A binder for this site on large ribosomal subunit protein bL21, from Gammaproteobacteria, faced two kinds of chemistry at once. The target's strands and loops placed hydrophobic side chains, which favor burial, beside amides and charged groups, which need hydrogen-bond partners once water is displaced.

Target sequence: MYAIIDTGNQQEKVEVGTIIEVDYMADKKKGDKVMFDKVLLLSDGKDATVGQPYVGKASVSGKVVSQDKKDKVYAIQFRRRKDSKRIVGHRRKVTTINISEINNGS

The starting minibinder, 85 residues long: DPEVLFARFRDKSGKNYYTLLIEMRPGEGGLTEYFFFFWRNATLIEQFKGEASSEEEIKRRAYERVKKLSPELAERVRELFRREQ

Predicted structure:
């Protein structure tokens, strides 16, 4: 069984055991439960339930694994001898979640 | 278990997220049965199914369906399929 969920900034394909990174959740700490109720699709490998836009009564739950600062993605650089480009780092905060349950609302 | 292709991207403006999902499983006569889903944000904008002789053909059909919506989106999908291998 897997789900497509909207985590606020992107969609993720998840199953039990999937590790995802979401935007930092300041009110959460390691071990806390997080629930995602914006489920676009549920599939058991035979049948898929597609939301309009979300599958009603469905949810995905996980537990916070860590609160981290990630290395940033640098801007694209063109490499020429006369070109100069200052690399400016910006660390973003993320909450890492281990998916523990997919609930289809039945 | 079915094989799943999953990809996502933003459009050039960054205003919209696009999500592509293809679920594939064995079909009749050595063919592959597939189900294609394409979202703009949370809105399903394209859905179709079929059977094909190869994953390559499934990807080609997906490209053509997205191209009818937007040539720009179709090129993004083609790029994603190349990275998928």
């Amino acid at each position: 069984m897997y789900a497509i969920i909207d985590t606020g900034n992107q969609q993720e394909k998840v199953e039990v055991g999937t590790i995802i990174e979401v935007d930092y959740m300041a009110d959460k700490k390691k071990g806390d439960k997080v629930m995602f109720d914006k489920v676009l699709l549920l599939s058991d490998g035979k049948d898929a339930t597609v939301g309009q836009p979300y599958v009603g009564k469905a949810s995905v739950s996980g537990k916070v694994v860590s609160q981290d600062k990630k290395d940033k993605v640098y801007a694209i650089q063109f490499r020429r001898r006369k070109d100069s480009k200052r690399i400016v780092g910006h660390r973003r905060k993320v909450t890492t979640i281990n998916i523990s349950e997919i609930n289809n609302g039945s | 278990d079915p094989e799943v292709l999953f990809a996502r991207f933003r459009d050039k403006s960054g205003k919209n997220y696009y999500t592509l999902l293809i679920e594939m499983r064995p079909g009749e006569g050595g063919l592959t049965e597939y189900f294609f889903f394409f979202w703009r944000n949370a809105t399903l904008i394209e859905q179709f199914k079929g059977e094909a002789s190869s994953e390559e053909e499934i990807k080609r059909r997906a490209y053509e369906r997205v191209k009818k919506l937007s040539p720009e989106l179709a090129e993004r999908v083609r790029e994603l399929f190349r990275r998928e291998q």

Every effect on binding described here was computed, from modelled complexes and the scoring of their interfaces, rather than measured. Each design added one mutation to the baseline, meaning the best binder so far. Residues belong to the binder unless marked as the target's.

## Design 1: Ala42→Ser

Ala42→Ser left predicted binding essentially unchanged. This loop alanine had rested against target Tyr54, and serine kept that contact while adding a hydrogen bond to target Asp6. A new hydrogen bond may only repay the cost of stripping water from its partners. Alanine stayed.

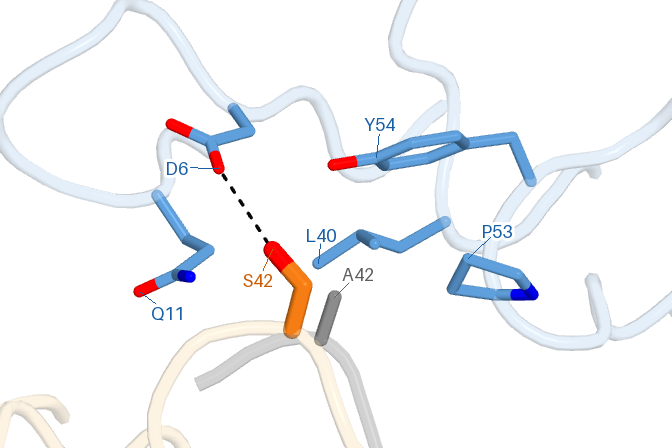
Ala42→Ser, with the old side chain gray, the new one orange and target residues, including Asp6 and Tyr54, blue. These views use one predicted model apiece and draw its polar contacts as dashes; a bond that most other predictions lack is treated as absent in the text.

## Design 2: Pro2→Val

With Pro2→Val, predicted affinity held steady, and the baseline was retained. Both residues touched target Gly45 from a loop near the binder's N-terminus, so that contact did not appear to need proline's ring.

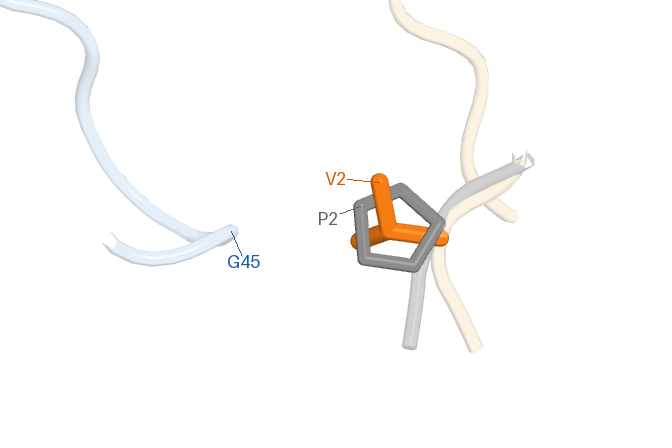
Pro2→Val beside target Gly45.

## Design 3: Arg8→Tyr

The modelled interaction got weaker with Arg8→Tyr, which was discarded. From the first strand, arginine had formed a salt bridge with target Glu12 and hydrogen bonds to target Gln10 and the backbone of target Gln11. Tyrosine gave these up to lie against target Ala75, and Glu23 also lost its hydrogen bond to target Tyr2. A rigid ring seemed poorly suited to this polar patch.

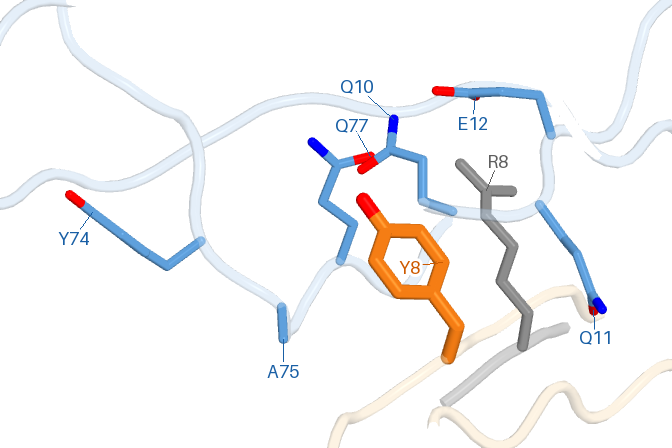
Arg8→Tyr with target Gln10, Gln11, Glu12 and Ala75.

## Design 4: Thr19→His

Predicted affinity fell sharply with Thr19→His. Threonine, in the second strand, had hydrogen-bonded to target Gln11. With histidine the binder could not be placed reliably, so there were no new contacts to interpret, though the larger ring may have lacked room. The baseline stood.

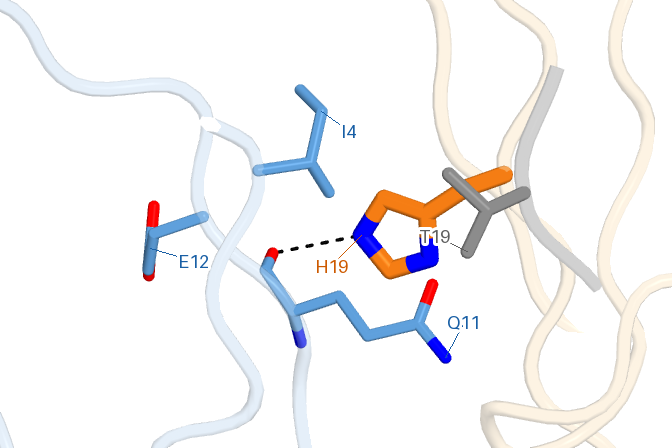
Thr19→His near target Ile4, Gln11 and Glu12.

## Design 5: Phe6→Val

Phe6→Val was far inferior by the score and was dropped. The first-strand phenylalanine had spread across target Ile4, Glu12 and Lys13, whereas the valine design yielded no trustworthy arrangement of the complex. Even charged residues have hydrocarbon stems that a ring can cover, and valine was probably too short to span them.

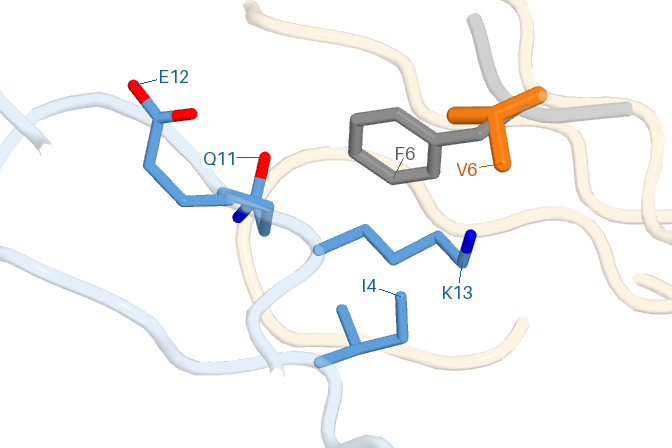
Phe6→Val with target Ile4, Glu12 and Lys13.

## Design 6: Asn41→Ser

Asn41→Ser made little difference to predicted binding. The loop asparagine had only grazed target Gln11 and Leu40, and serine made a backbone hydrogen bond to that glutamine. Neither side chain seemed to contribute much, and asparagine remained.

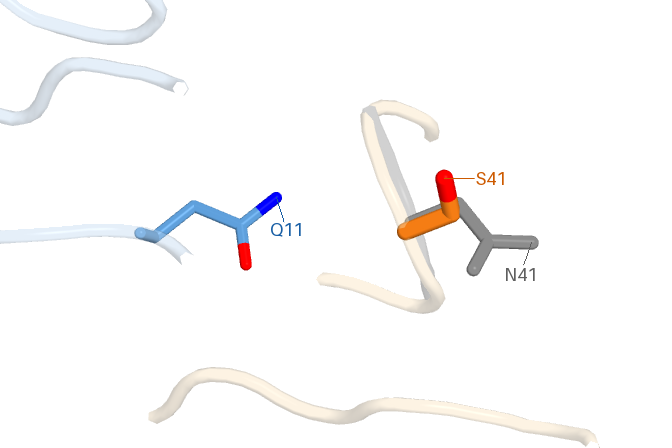
Asn41→Ser beside target Gln11.

## Design 7: Leu44→Gly

Predicted binding was reduced by Leu44→Gly, so leucine was kept. It had merely brushed target Val50 from the fourth strand, and glycine made no consistent contact. So small a loss hardly explained the result, although glycine's flexibility may have unsettled the strand.

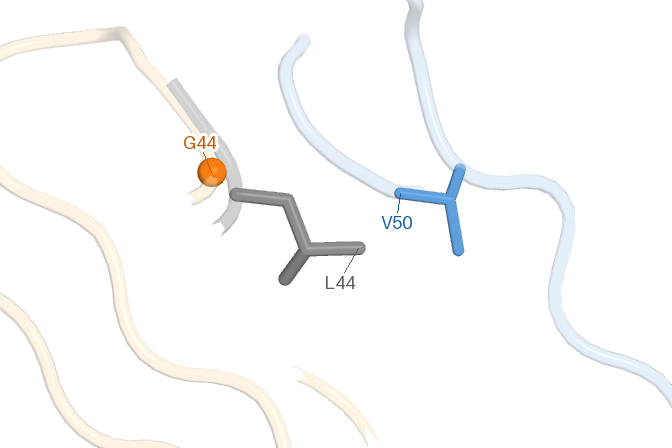
Leu44→Gly near target Val50.

## Design 8: Pro2→Ser

Pro2→Ser was level with the baseline by the score and was not adopted. Serine still met target Gly45, suggesting that this loop also tolerated a polar residue. Elsewhere, Arg8 lost its hydrogen bond to the backbone of target Gln11 at no evident cost.

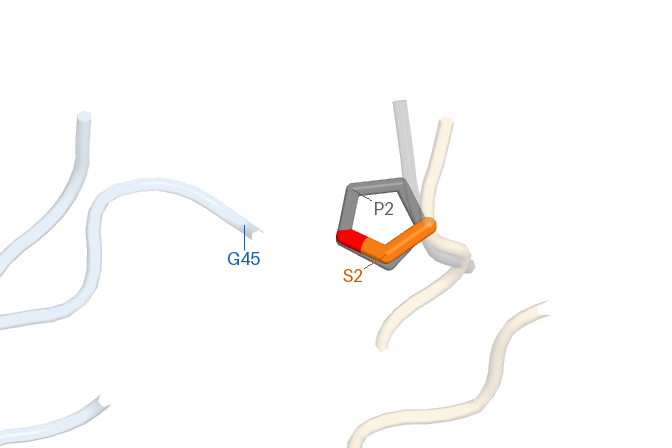
Pro2→Ser next to target Gly45.

## Design 9: Arg8→Trp

After Arg8→Trp, predicted affinity fell, and arginine stayed. Tryptophan only skimmed target Gln10 and Gln11, replacing neither arginine's hydrogen bonds nor its salt bridge to target Glu12. As with tyrosine, the bond between Glu23 and target Tyr2 vanished too, hinting that a bulky ring here disturbed the wider fit.

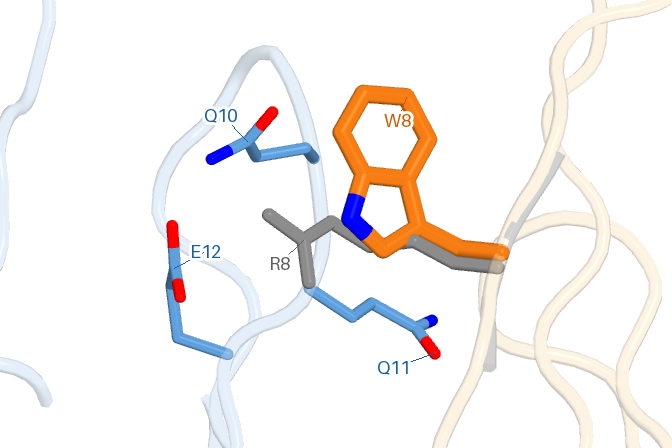
Arg8→Trp with target Gln10, Gln11 and Glu12.

## Design 10: Phe37→Gly

Phe37→Gly weakened the modelled interaction and was set aside. The third-strand ring had covered target Leu41 and Val50, and glycine had no lasting contact with either. Phe35 now reached target Val50 and Trp39 reached target Ile4, but this apparently could not offset the missing hydrophobic bulk or a more flexible strand.

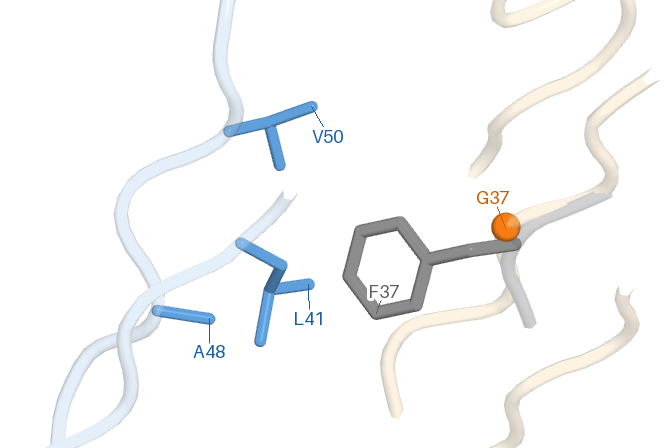
Phe37→Gly with target Leu41, Ala48 and Val50.

## Design 11: Pro2→Ile

Predicted binding was about the same with Pro2→Ile, leaving the baseline in place. The larger side chain found only the existing contact with target Gly45. Extra hydrophobic surface generally helps only when there is something to bury it against.

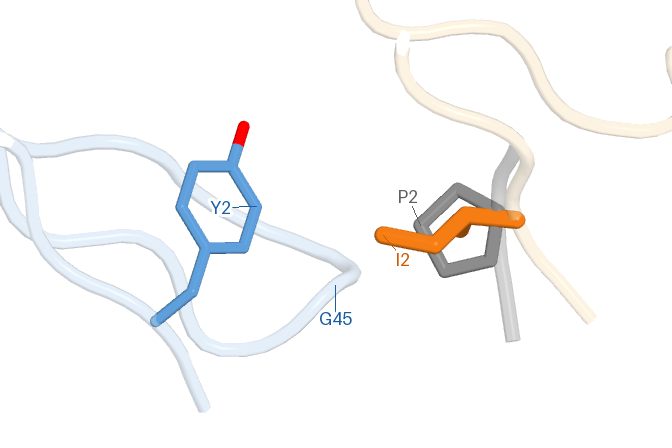
Pro2→Ile near target Tyr2 and Gly45.

## Design 12: Arg8→Asn

Arg8→Asn left predicted affinity roughly where it was and was not carried forward. Asparagine kept the hydrogen bond to the backbone of target Gln11 but lost the contacts with target Gln10 and Glu12. The salt bridge therefore looked dispensable: a compact amide could serve where the aromatic rings had not.

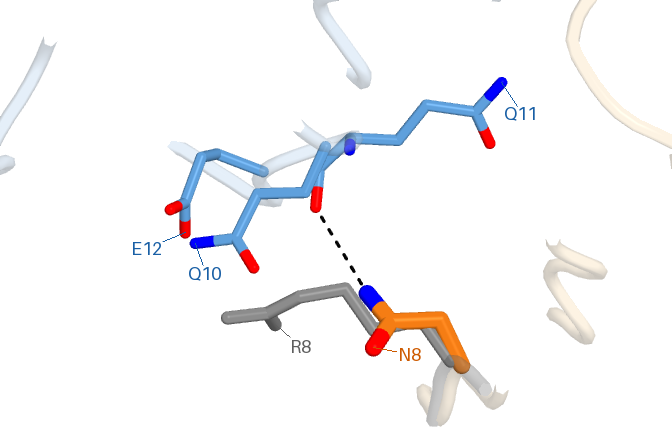
Arg8→Asn with target Gln10, Gln11 and Glu12.

## Design 13: Thr19→Ala

Predicted affinity rose sharply with Thr19→Ala, and this design became the baseline. Alanine nestled against target Gln11 in place of threonine's hydrogen bond. Tyr17 gained packing and a hydrogen bond at the backbone of target Gly8, and Trp39 reached target Ile4. Meanwhile, Arg8 lost its bond to the backbone of target Gln11, and Ala42 left target Tyr54.

Together with the histidine result, this suggested that space at position 19 was tight, and that a smaller side chain let its neighbors settle onto the target.

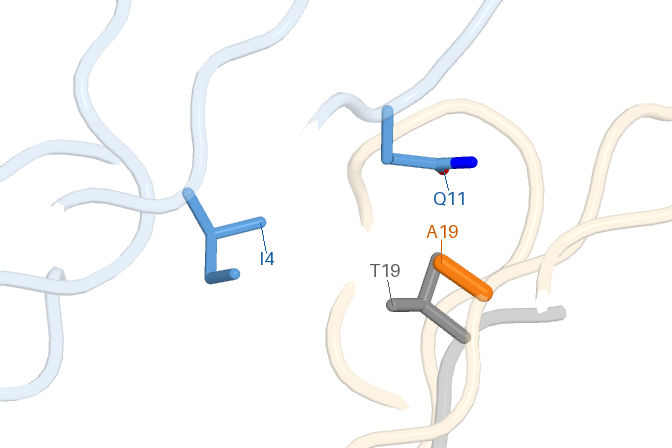
Thr19→Ala near target Ile4 and Gln11.

## Design 14: Tyr17→Ala

Tyr17→Ala had no appreciable effect on predicted binding. The second-strand tyrosine had hydrogen-bonded to target Asp6 and the backbone of target Gly8, lying along the target from Gly8 to Gln11. Alanine touched only target Gln10, with a backbone hydrogen bond to target Gln11. The contacts did not explain why so much could be lost so cheaply. Tyrosine was retained.

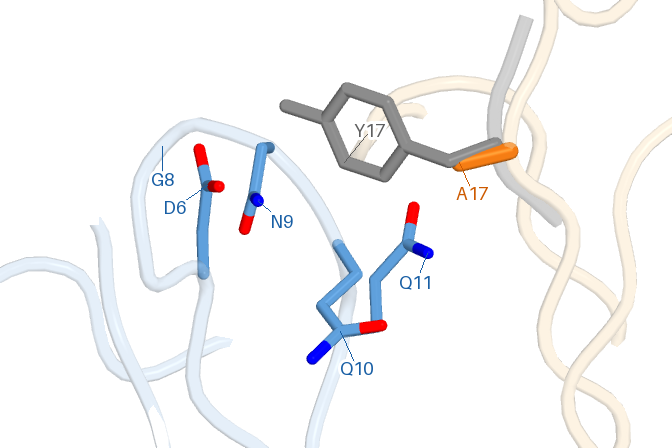
Tyr17→Ala with target Asp6 and Gly8 through Gln11.

## Design 15: Ala42→Ser

On the baseline containing Ala19, Ala42→Ser improved predicted binding and was carried forward. Here alanine had lain against target Asp6 and Leu40, with a backbone hydrogen bond to target Gln11. Serine, whose hydroxyl can both donate and accept, hydrogen-bonded to target Asp6 and Tyr54 and leaned on that tyrosine. Target Gln11 gained contact with Phe6 and recovered its backbone bond with Arg8, but lost touch with Trp39, while Tyr17 settled against target Asp6.

The same mutation had been neutral in design 1, which lacked the hydrogen bond to target Tyr54. Ala19 may have shifted the fit enough for serine to reach both partners.

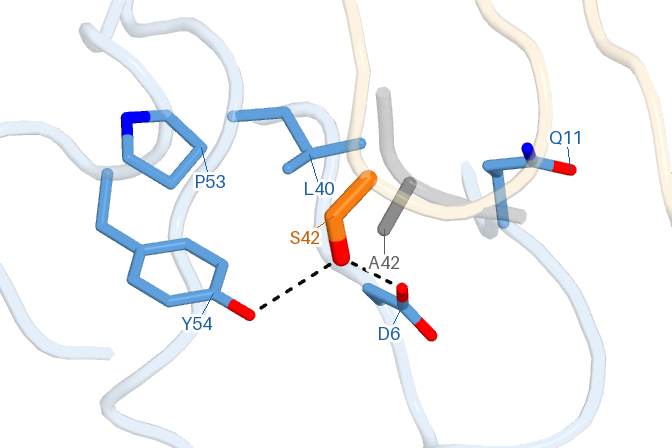
Ala42→Ser with target Asp6, Gln11, Leu40 and Tyr54.

## Design 16: Pro2→Leu

The modelled interaction was about as strong with Pro2→Leu, and proline stayed. Like valine, serine and isoleucine, leucine simply sat against target Gly45, which offered no side chain to select for a particular shape.

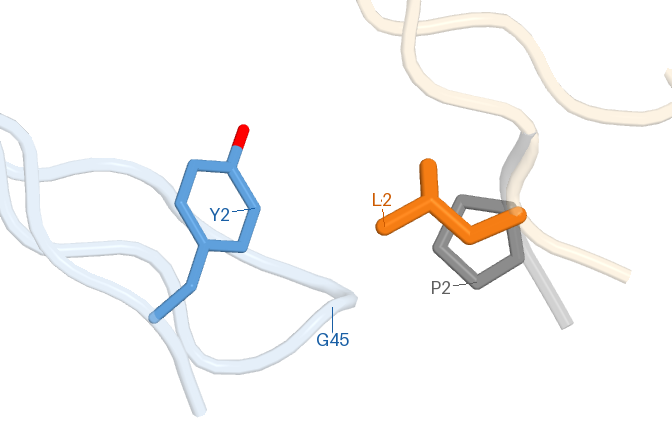
Pro2→Leu near target Tyr2 and Gly45.

## Design 17: Leu44→Phe

Leu44→Phe proved inferior by the score and was not kept. Phenylalanine turned a glancing contact with target Val50 into real packing, and Ser42 gained a backbone hydrogen bond to target Asp6, but Trp39 lost target Ile4. Since glycine had also lowered predicted affinity, leucine may have been large enough to support the strand without crowding its neighbors.

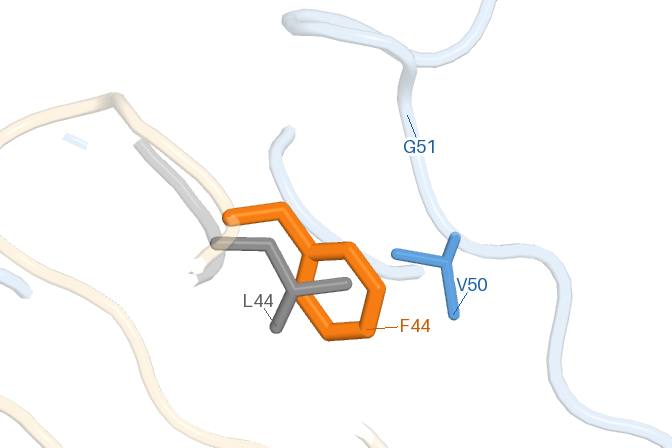
Leu44→Phe beside target Val50 and Gly51.

## Design 18: Trp39→Tyr

Trp39→Tyr greatly reduced predicted binding and was rejected. From the third strand, tryptophan had bridged target Ile4, Leu40 and Leu41, of which tyrosine reached only Leu40. The smaller, more polar ring probably left much of this hydrophobic patch uncovered.

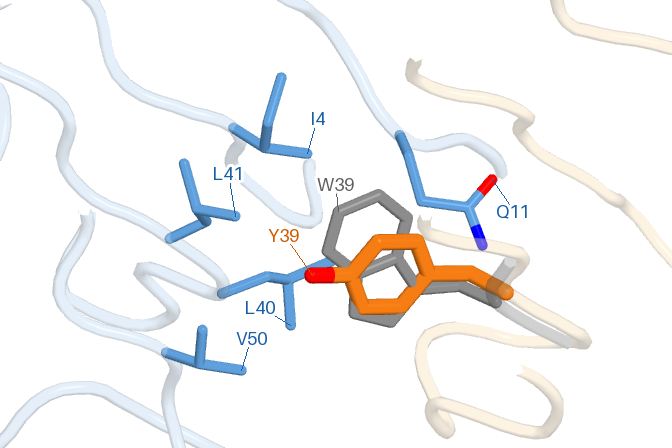
Trp39→Tyr with target Ile4, Leu40 and Leu41.

## What the predictions favored

The best design combined Thr19→Ala with Ala42→Ser. Its interface was modelled with confidence, and its predicted binding was greatly improved over the start.

Final sequence: DPEVLFARFRDKSGKNYYALLIEMRPGEGGLTEYFFFFWRNSTLIEQFKGEASSEEEIKRRAYERVKKLSPELAERVRELFRREQ

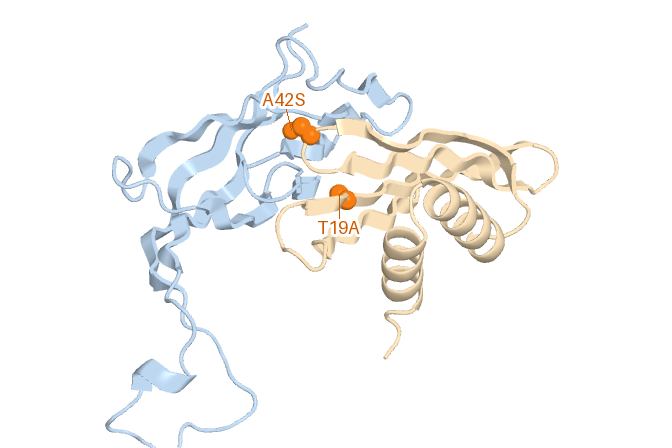
The whole final complex, with the target pale blue, the binder pale orange and the side chains from Thr19→Ala and Ala42→Ser as orange spheres.

The predictions favored broad aromatic side chains over the target's hydrophobic strands: Phe6 across target Ile4 and its polar neighbors, Phe37 on target Leu41 and Val50, and Trp39 across target Ile4, Leu40 and Leu41. Leu21 also covered hydrophobic residues, and Arg10, Glu23 and Arg25 supplied hydrogen bonds, but these four were never varied.

Near target Gln11 and Asp6, the models preferred a small alanine at position 19 and, with that in place, a serine hydroxyl at 42. Position 8 accepted either arginine or asparagine, position 44 did best with leucine, and positions 2, 17 and 41 tolerated the replacements tried. By these predictions, the changes to avoid were shrinking the rings at 6, 37 or 39, putting glycine in a strand, and introducing rings at 8, 19 or 44.